Q: The target is the molybdopterin biosynthesis protein MoeB from Planctomycetota, possibly just one domain of it: MPDRMWNALTIAAVVIAANAGFAAEHTKDTLPQVKEALGNGKAVLVDVREKSEWNEGHLKQATLLPLSDLDSQIRSGAVAKSYAKDKVLYVHCAAGGRCLQAADSLKKAGYDVRPLAQGYDELVKNGFPVAK

The starting binder is a nanobody: QVQLVESGGGLVQAGGSLRLSCAASGYTDSIEFIGWFRQAPGKEREGVAAMIPGISTTLYADSVKGRFTISRDKGKNTVYLQMDSLKPEDTATYYCAAELPRRSSGDGLQWGQGTQVTVSS

The two are predicted to dock like this:
């Protein structure tokens, strides 16, 4: 039987392993700034959704880097082959949540990573072209 | 549709503890991200703690690391934020937010209504 102090400090749910850091907020860069940086080649757009989501529709300018594969692709050097360190990496997902973890991982790998609060549907609504 | 309802906020003295709850109902089988954000008056909303069930990862803002613990009760679809060693700068409205699989139905995360946490010195 847990005592009063342990009940106050003990949570019945399982605590998932602690992590080193968490990007506290999405980028403050505006969507016009994002479009300009993509257009002049100073940034790339990374979609961290899963392949099934990508197959249902994805942005023309994006490359797919599923969050589930991200850490392994960083460790293998595949990310370094795909993305130059001098590029800004704008990261999006479906709704702005998963991109925060992706940004944390890519920042630790040495990238200037800027997670977008806008998810796929909002980016389409704001004029980012959809791939055919 | 997912509905998120926060509870557990209140007034507490510095050094005290609170436990926030976020009850998720409706379409909850495949939440891709669920977490806590906070917004103090005159400041922008910031992430506090989050879980990504698909890769078994938890995230904490540096400002709360070691003091706050996020956890989940899968049986009740409830996410908790245990807040210990509270400081006046933790005063904010705390929001639960979730990312659904595939697409969101709106502009970004699905948000709860918020619960106020006030830490007095």
């Amino acid at each position: 039987m847990p005592d009063r102090m342990w009940n106050a400090l003990t949570i019945a749910a399982v605590v998932i392993a602690a992590n080193a850091g968490f990007a506290a907020e999405h980028t403050k860069d505006t969507l016009p700034q994002v479009k300009e940086a993509l257009g002049n080649g100073k940034a790339v757009l990374v979609d961290v959704r899963e392949k099934s989501e990508w197959n249902e529709g994805h942005l023309k300018q994006a490359t797919l880097l599923p969050l589930s594969d991200l850490d392994s692709q960083i460790r293998s050097g595949a990310v370094a082959k795909s993305y130059a360190k001098d590029k800004v990496l704008y990261v999006h997902c479906a709704a702005g949540g998963r991109c925060l973890q992706a940004a944390d991982s890519l920042k630790k790998a040495g990238y200037d990573v800027r997670p977008l609060a806008q998810g796929y549907d909002e980016l389409v609504k704001n004029g980012f072209p959809v791939a055919k | 549709q997912v509905q998120l309802v926060e509870s557990g906020g209140g007034l507490v003295q510095a050094g005290g503890s609170l436990r926030l709850s976020c009850a998720a109902s409706g379409y909850t089988d495949s939440i891709e991200f669920i977490g806590w954000f906070r917004q103090a008056p005159g400041k922008e909303r910031e992430g506090v703690a989050a879980m990504i069930p698909g890769i078994s990862t938890t995230l904490y803002a540096d400002s709360v690391k070691g003091r706050f613990t996020i956890s989940r009760d899968k049986g009740k679809n409830t996410v908790y934020l245990q807040m210990d060693s509270l400081k006046p700068e933790d005063t904010a409205t705390y929001y639960c937010a979730a990312e659904l699989p595939r697409r969101s139905s709106g502009d970004g995360l699905q948000w709860g209504q918020g619960t106020q946490v006030t830490v007095s010195s």

Where does it sit?

A: Against the target's Cys93–Gly96 loop and the helix that follows, with further contacts around target Phe22 and Leu67. Numbering is sequential along each chain, not an antibody scheme. All structures and binding effects here are predicted, not measured.

Q: What does Phe33Trp/Ile52Thr/Pro101Ser do to the binder?

A: It ranks far better and becomes the working design. In CDR1, Trp33 keeps phenylalanine's packing against target Gly97 and Arg98, gives up Leu100, and hydrogen-bonds to Gln101. In CDR2, Thr52 still meets target Leu67, adds Arg98, and replaces packing on Gln101 with a hydrogen bond. Satisfying that amide plausibly helps, though the substitutions cannot be separated. Binder Ser101 has no lasting contact. The pose shifts, and binder Glu32 loses its salt bridge to target Arg98.

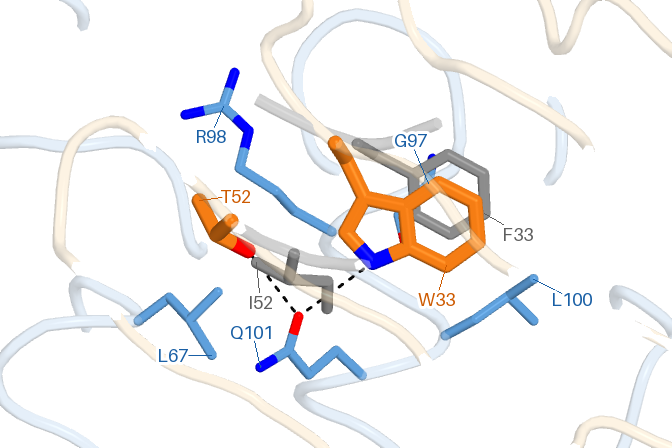
Phe33Trp and Ile52Thr, old side chains gray and new ones orange, with target Leu67, Arg98 and Gln101 in blue. Each close-up shows one of several predicted models, with close polar atoms joined by dashes; the text follows the consensus of the predictions, so the two can differ.

Q: And Ile55Leu/Gly108Arg?

A: This mutant ranks far worse, with no reliable placement. Binder Ile55 rested against target Glu50, Leu67 and Ser68, while Gly108 in CDR3 grazed Ala95. Leucine's different branching may fit poorly, or arginine may crowd the loop.

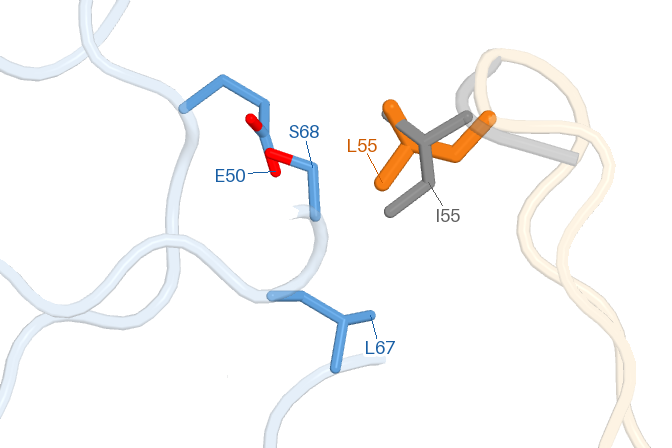
Ile55Leu on the earlier pose, beside target Glu50, Leu67 and Ser68.

Q: What about Ala50Val/Gly108Tyr/Leu109Ile?

A: It is predicted to destabilize the complex severely, leaving the pose uncertain. Binder Ala50 and Gly108 only brushed the target, while Leu109 packed against its His26, Gly96 and Gly97. Added bulk or branching could disturb that fit.

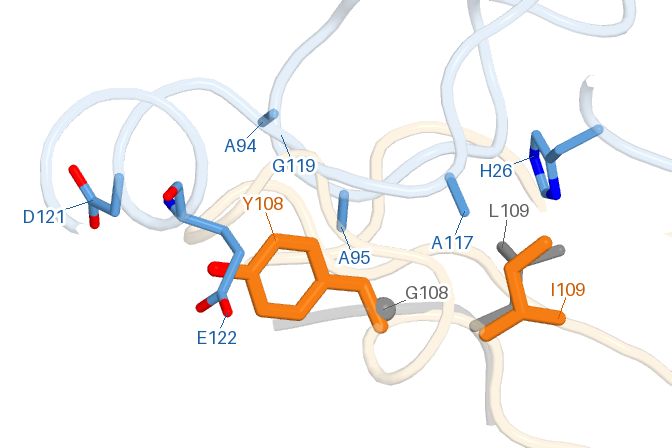
Leu109Ile and Gly108Tyr on the earlier pose, near target His26, Ala94 and Ala95.

Q: How does Glu32Gln/Thr57Ser fare?

A: It ranks better and is the new working design. Binder Gln32 packs against target Arg98, which the glutamate hardly reached. Ser57 retains threonine's hydrogen bond to target Gln101 and adds one involving the backbone. Losing a methyl may allow a closer approach, but either substitution could be responsible.

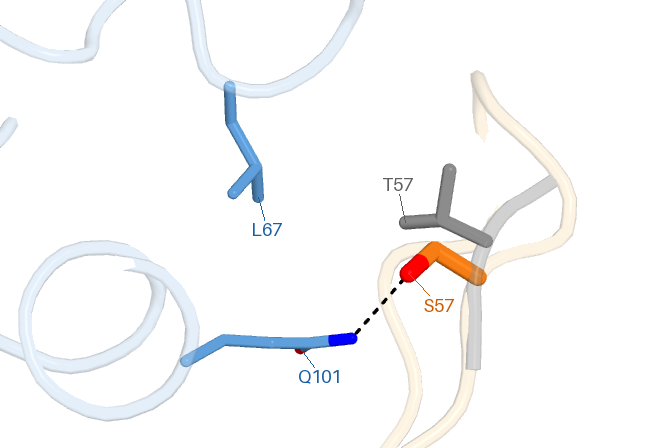
Thr57Ser with target Leu67 and Gln101.

Q: And Ser57Asn/Gly106Ala?

A: The ranking is essentially unchanged, so the working design stays. Binder Asn57 keeps only the backbone hydrogen bond with target Gln101, and Ala106, like the glycine, merely skims the surface around Glu122. Binder Leu109 gains contact with target Ala95, perhaps offsetting packing lost by binder Ala50 and Thr52.

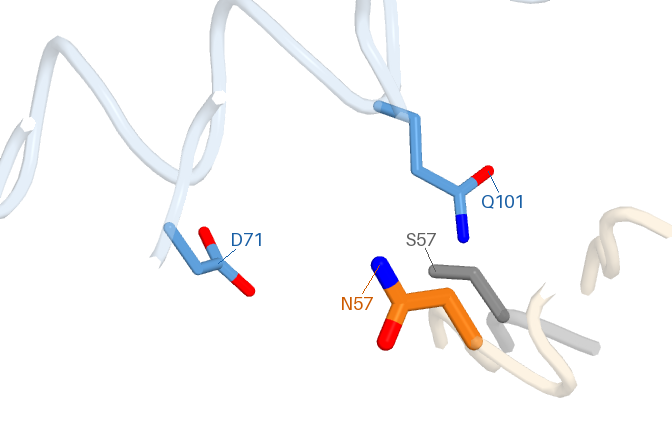
Ser57Asn with target Asp71 and Gln101.

Q: What happens with Glu99Asp/Leu109Gly?

A: It ranks far worse, and no dependable pose emerges. Glu99 in CDR3 hydrogen-bonded to the backbone of target Ala94, Ala95, Gly97 and Arg98, and formed a salt bridge with Arg98. Backbone NH groups at a helix's start suit a carboxylate, and aspartate may be too short to reach them. Glycine also removes the side chain of binder Leu109, which packed on target Gly96.

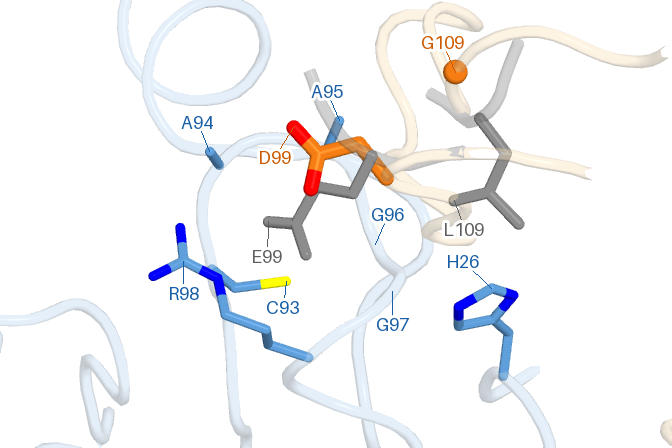
Glu99Asp and Leu109Gly on the earlier pose, by target Cys93 through Arg98.

Q: And Trp33Asn/Ser57Leu/Glu99Gln?

A: Strong destabilization is predicted, without a settled pose. Binder Asn33 lacks the ring that covered target Gly97, Arg98 and Leu100. Leu57 has no hydroxyl to offer target Gln101, and Gln99 keeps glutamate's length but not its charge. Any of these could matter.

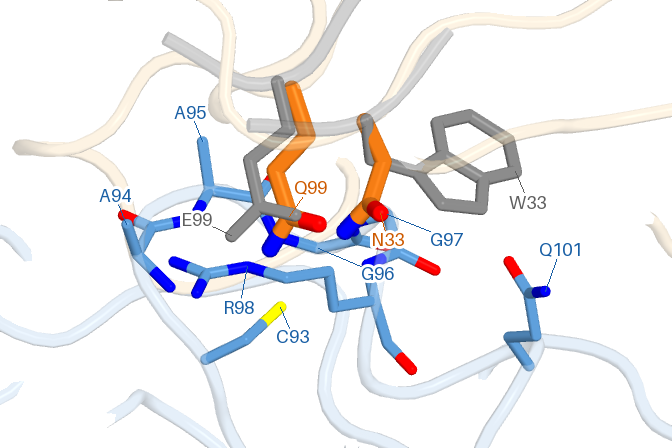
Glu99Gln and Trp33Asn on the earlier pose, near target Cys93 through Arg98 and Gln101.

Q: What does Leu59Gln/Arg102Gln give?

A: It ranks worse. Binder Gln59 preserves leucine's packing on target Phe22 and Gln101, and hydrogen-bonds to Asp104 instead of packing there. Binder Gln102 lies against target Ala94 and Tyr120, whereas arginine skimmed Glu56 and Asp121. Meanwhile binder Trp33 loses its hydrogen bond to target Gln101, and binder Glu46 leaves target Gly21. Those losses may outweigh the gains.

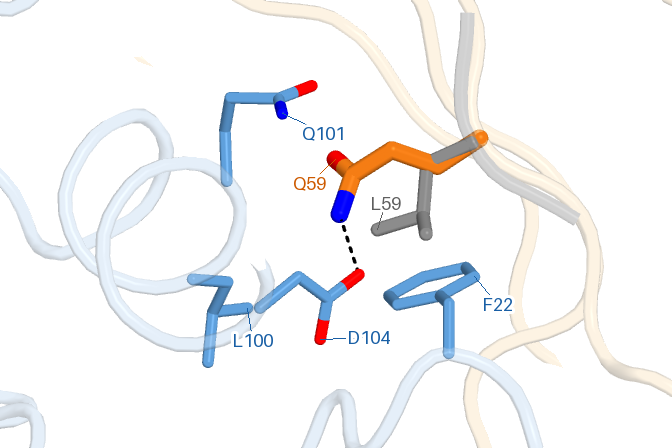
Leu59Gln, with the old binder overlaid on the new pose, beside target Phe22, Gln101 and Asp104.

Q: And Ala50Thr/Ile55Tyr/Leu59Phe?

A: This ranks far worse, and the pose moves. Binder Thr50 gains a hydrogen bond to target Gln101, but positions 50 and 59 both lose target Phe22. Binder Tyr55 abandons target Leu67 and Ser68 for Glu50. The larger side chains seem to displace CDR2 from its nonpolar partners.

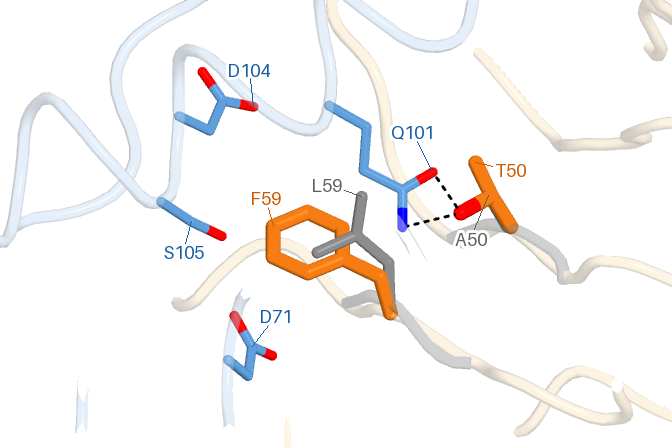
Leu59Phe and Ala50Thr, with the old binder overlaid on the new pose, near target Gln101 and Asp104.

Q: How about Ile55Phe/Leu100Asn?

A: Its ranking is far worse, with the placement unresolved. Binder Ile55 packed on target Leu67 and Ser68, where a ring may not fit. Binder Leu100 scarcely met target Ala94 and Ala95, but might support CDR3 from within.

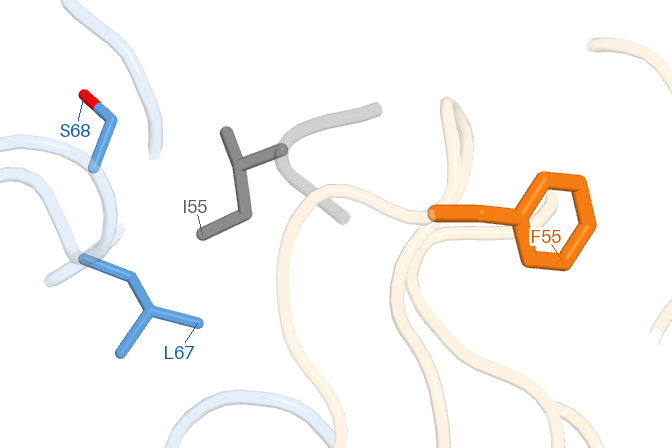
Ile55Phe on the earlier pose, beside target Leu67 and Ser68.

Q: And Leu59Asn/Glu99Met?

A: The pair is predicted to destabilize the complex greatly, and no pose can be trusted. Methionine cannot reproduce binder Glu99's hydrogen-bond network or salt bridge. Asparagine is shorter and more polar than binder Leu59, probably a poorer neighbor for target Phe22.

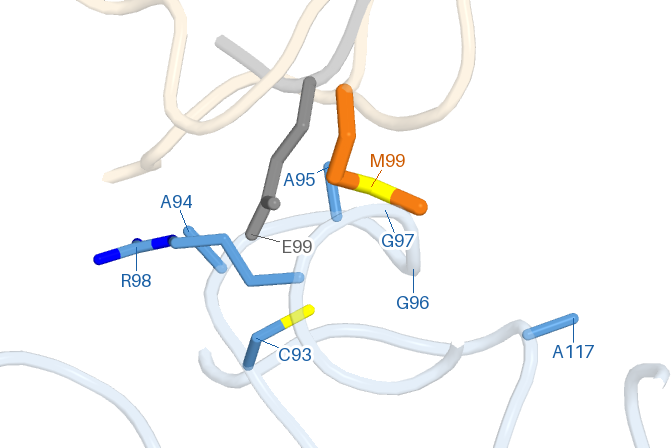
Glu99Met on the earlier pose, by target Cys93 through Arg98.

Q: What about Leu59Lys/Ser104Thr?

A: It ranks far worse, with no clear docking position. Lysine might pair with target Asp104, but it brings charge where binder Leu59 packed on target Phe22. Binder Ser104 had no stable contact, which makes position 59 the likelier cause, though unproven.

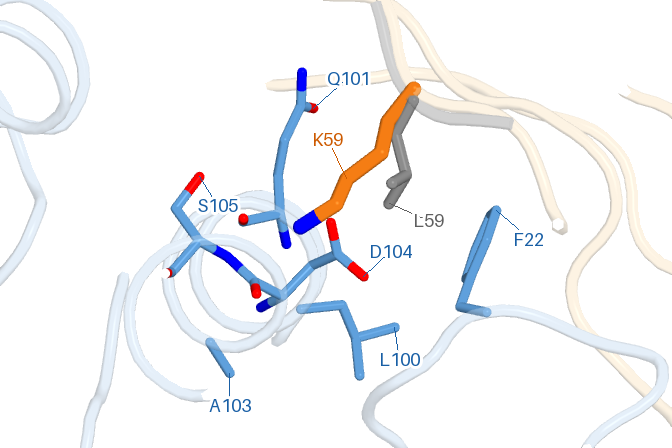
Leu59Lys on the earlier pose, near target Phe22, Gln101 and Asp104.

Q: And Glu99Tyr/Leu100Ser/Gly106Lys?

A: This mutant ranks far worse and lacks a credible pose. Binder Leu100 and Gly106 made only glancing contacts. Suspicion therefore falls on Tyr99, a bulky, neutral ring where the carboxylate nestled into the target's loop.

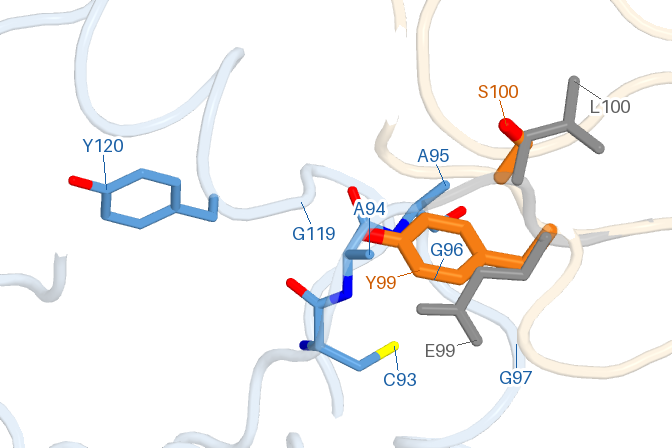
Glu99Tyr and Leu100Ser on the earlier pose, by target Cys93 through Gly97.

Q: How does Arg102Thr/Ser104Thr/Leu109Val fare?

A: A large destabilization is predicted, and the pose is undetermined. Of these binder residues, only Leu109 had firm contacts, packing on target Gly96 and pairing backbones with Ala95. Three β-branched residues might reshape CDR3 and disrupt that pairing.

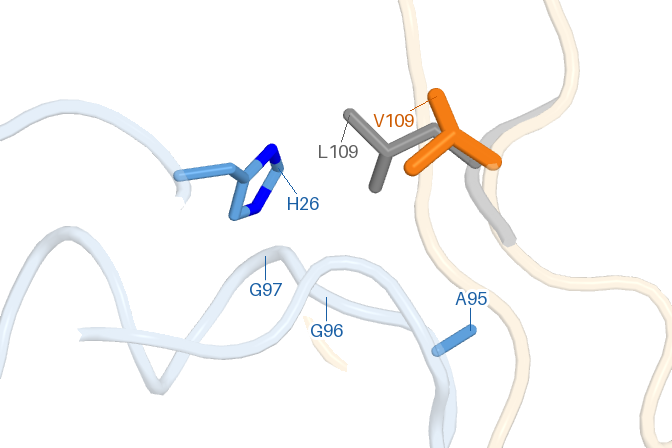
Leu109Val on the earlier pose, near target Ala95, Gly96 and Gly97.

Q: And Gln32Tyr/Thr52Glu/Ser57Thr?

A: It ranks far worse, without a convincing placement. Binder Thr57 was tolerated earlier, which points toward the other two. Tyr32 adds bulk where glutamine met target Arg98. Glu52 puts a longer, charged side chain where threonine packed on target Leu67 and hydrogen-bonded to Gln101.

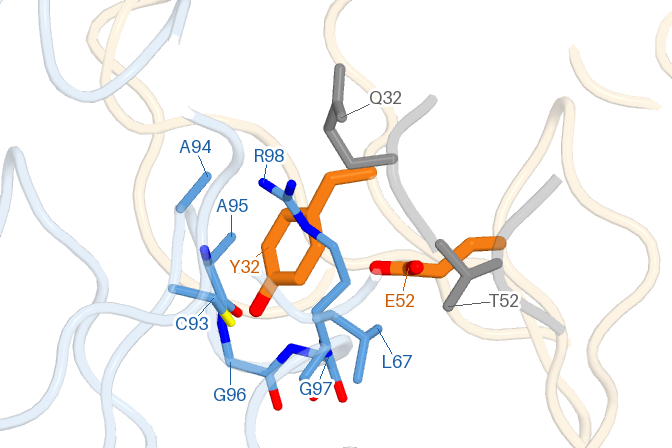
Thr52Glu and Gln32Tyr on the earlier pose, near target Leu67 and Arg98.

Q: What does Ile34Val/Pro53Ile do?

A: It ranks better and is carried forward. Neither binder position steadily touches the target, before or after. Binder Glu99 gains a hydrogen bond to target Gly96's backbone, while Trp33, Ala50 and Thr52 each lose a contact. The contacts do not explain the gain, which may come from subtle loop reshaping.

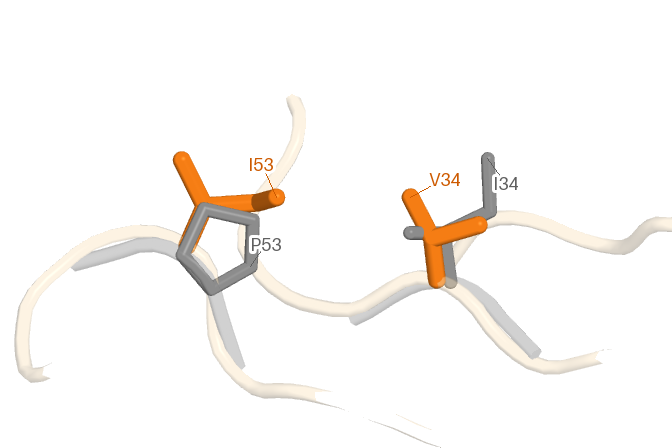
Ile34Val and Pro53Ile, with no target residue near enough to draw.

Q: Which design is best overall?

A: That one, which ranks far better than the start and has a confidently predicted interface. It carries Glu32Gln/Phe33Trp/Ile34Val/Ile52Thr/Pro53Ile/Thr57Ser/Pro101Ser: QVQLVESGGGLVQAGGSLRLSCAASGYTDSIQWVGWFRQAPGKEREGVAAMTIGISSTLYADSVKGRFTISRDKGKNTVYLQMDSLKPEDTATYYCAAELSRRSSGDGLQWGQGTQVTVSS

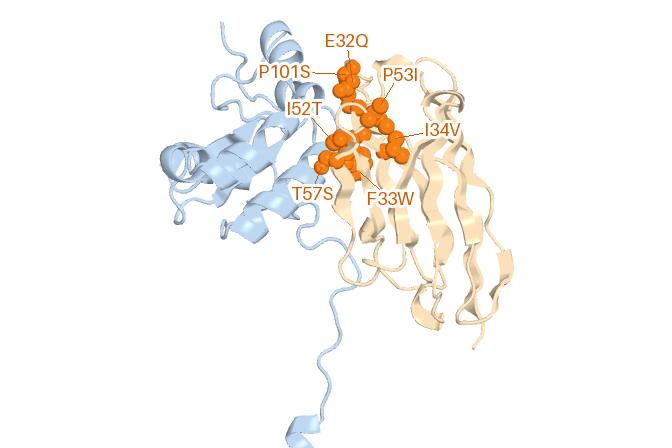
The final complex, target pale blue and binder pale orange, with side chains that differ from the start as orange spheres.

Q: What does this target want from a binder?

A: The predictions favor glutamate at binder position 99, gripping the target's loop backbone and Arg98, with Leu109 pairing its backbone with target Ala95. They favor Trp33 and a small polar residue at 57 for hydrogen bonds to target Gln101, and Gln32 against target Arg98. Compact side chains suit the rest of CDR2: Thr52 on target Leu67, Ile55 on Ser68, and Leu59 on Phe22.

They disfavor replacing binder Glu99 or Leu109, placing rings at 55 or 59, making 59 polar, and enlarging 50 or 108. Every substitution came with others, so these preferences are inferences from combinations.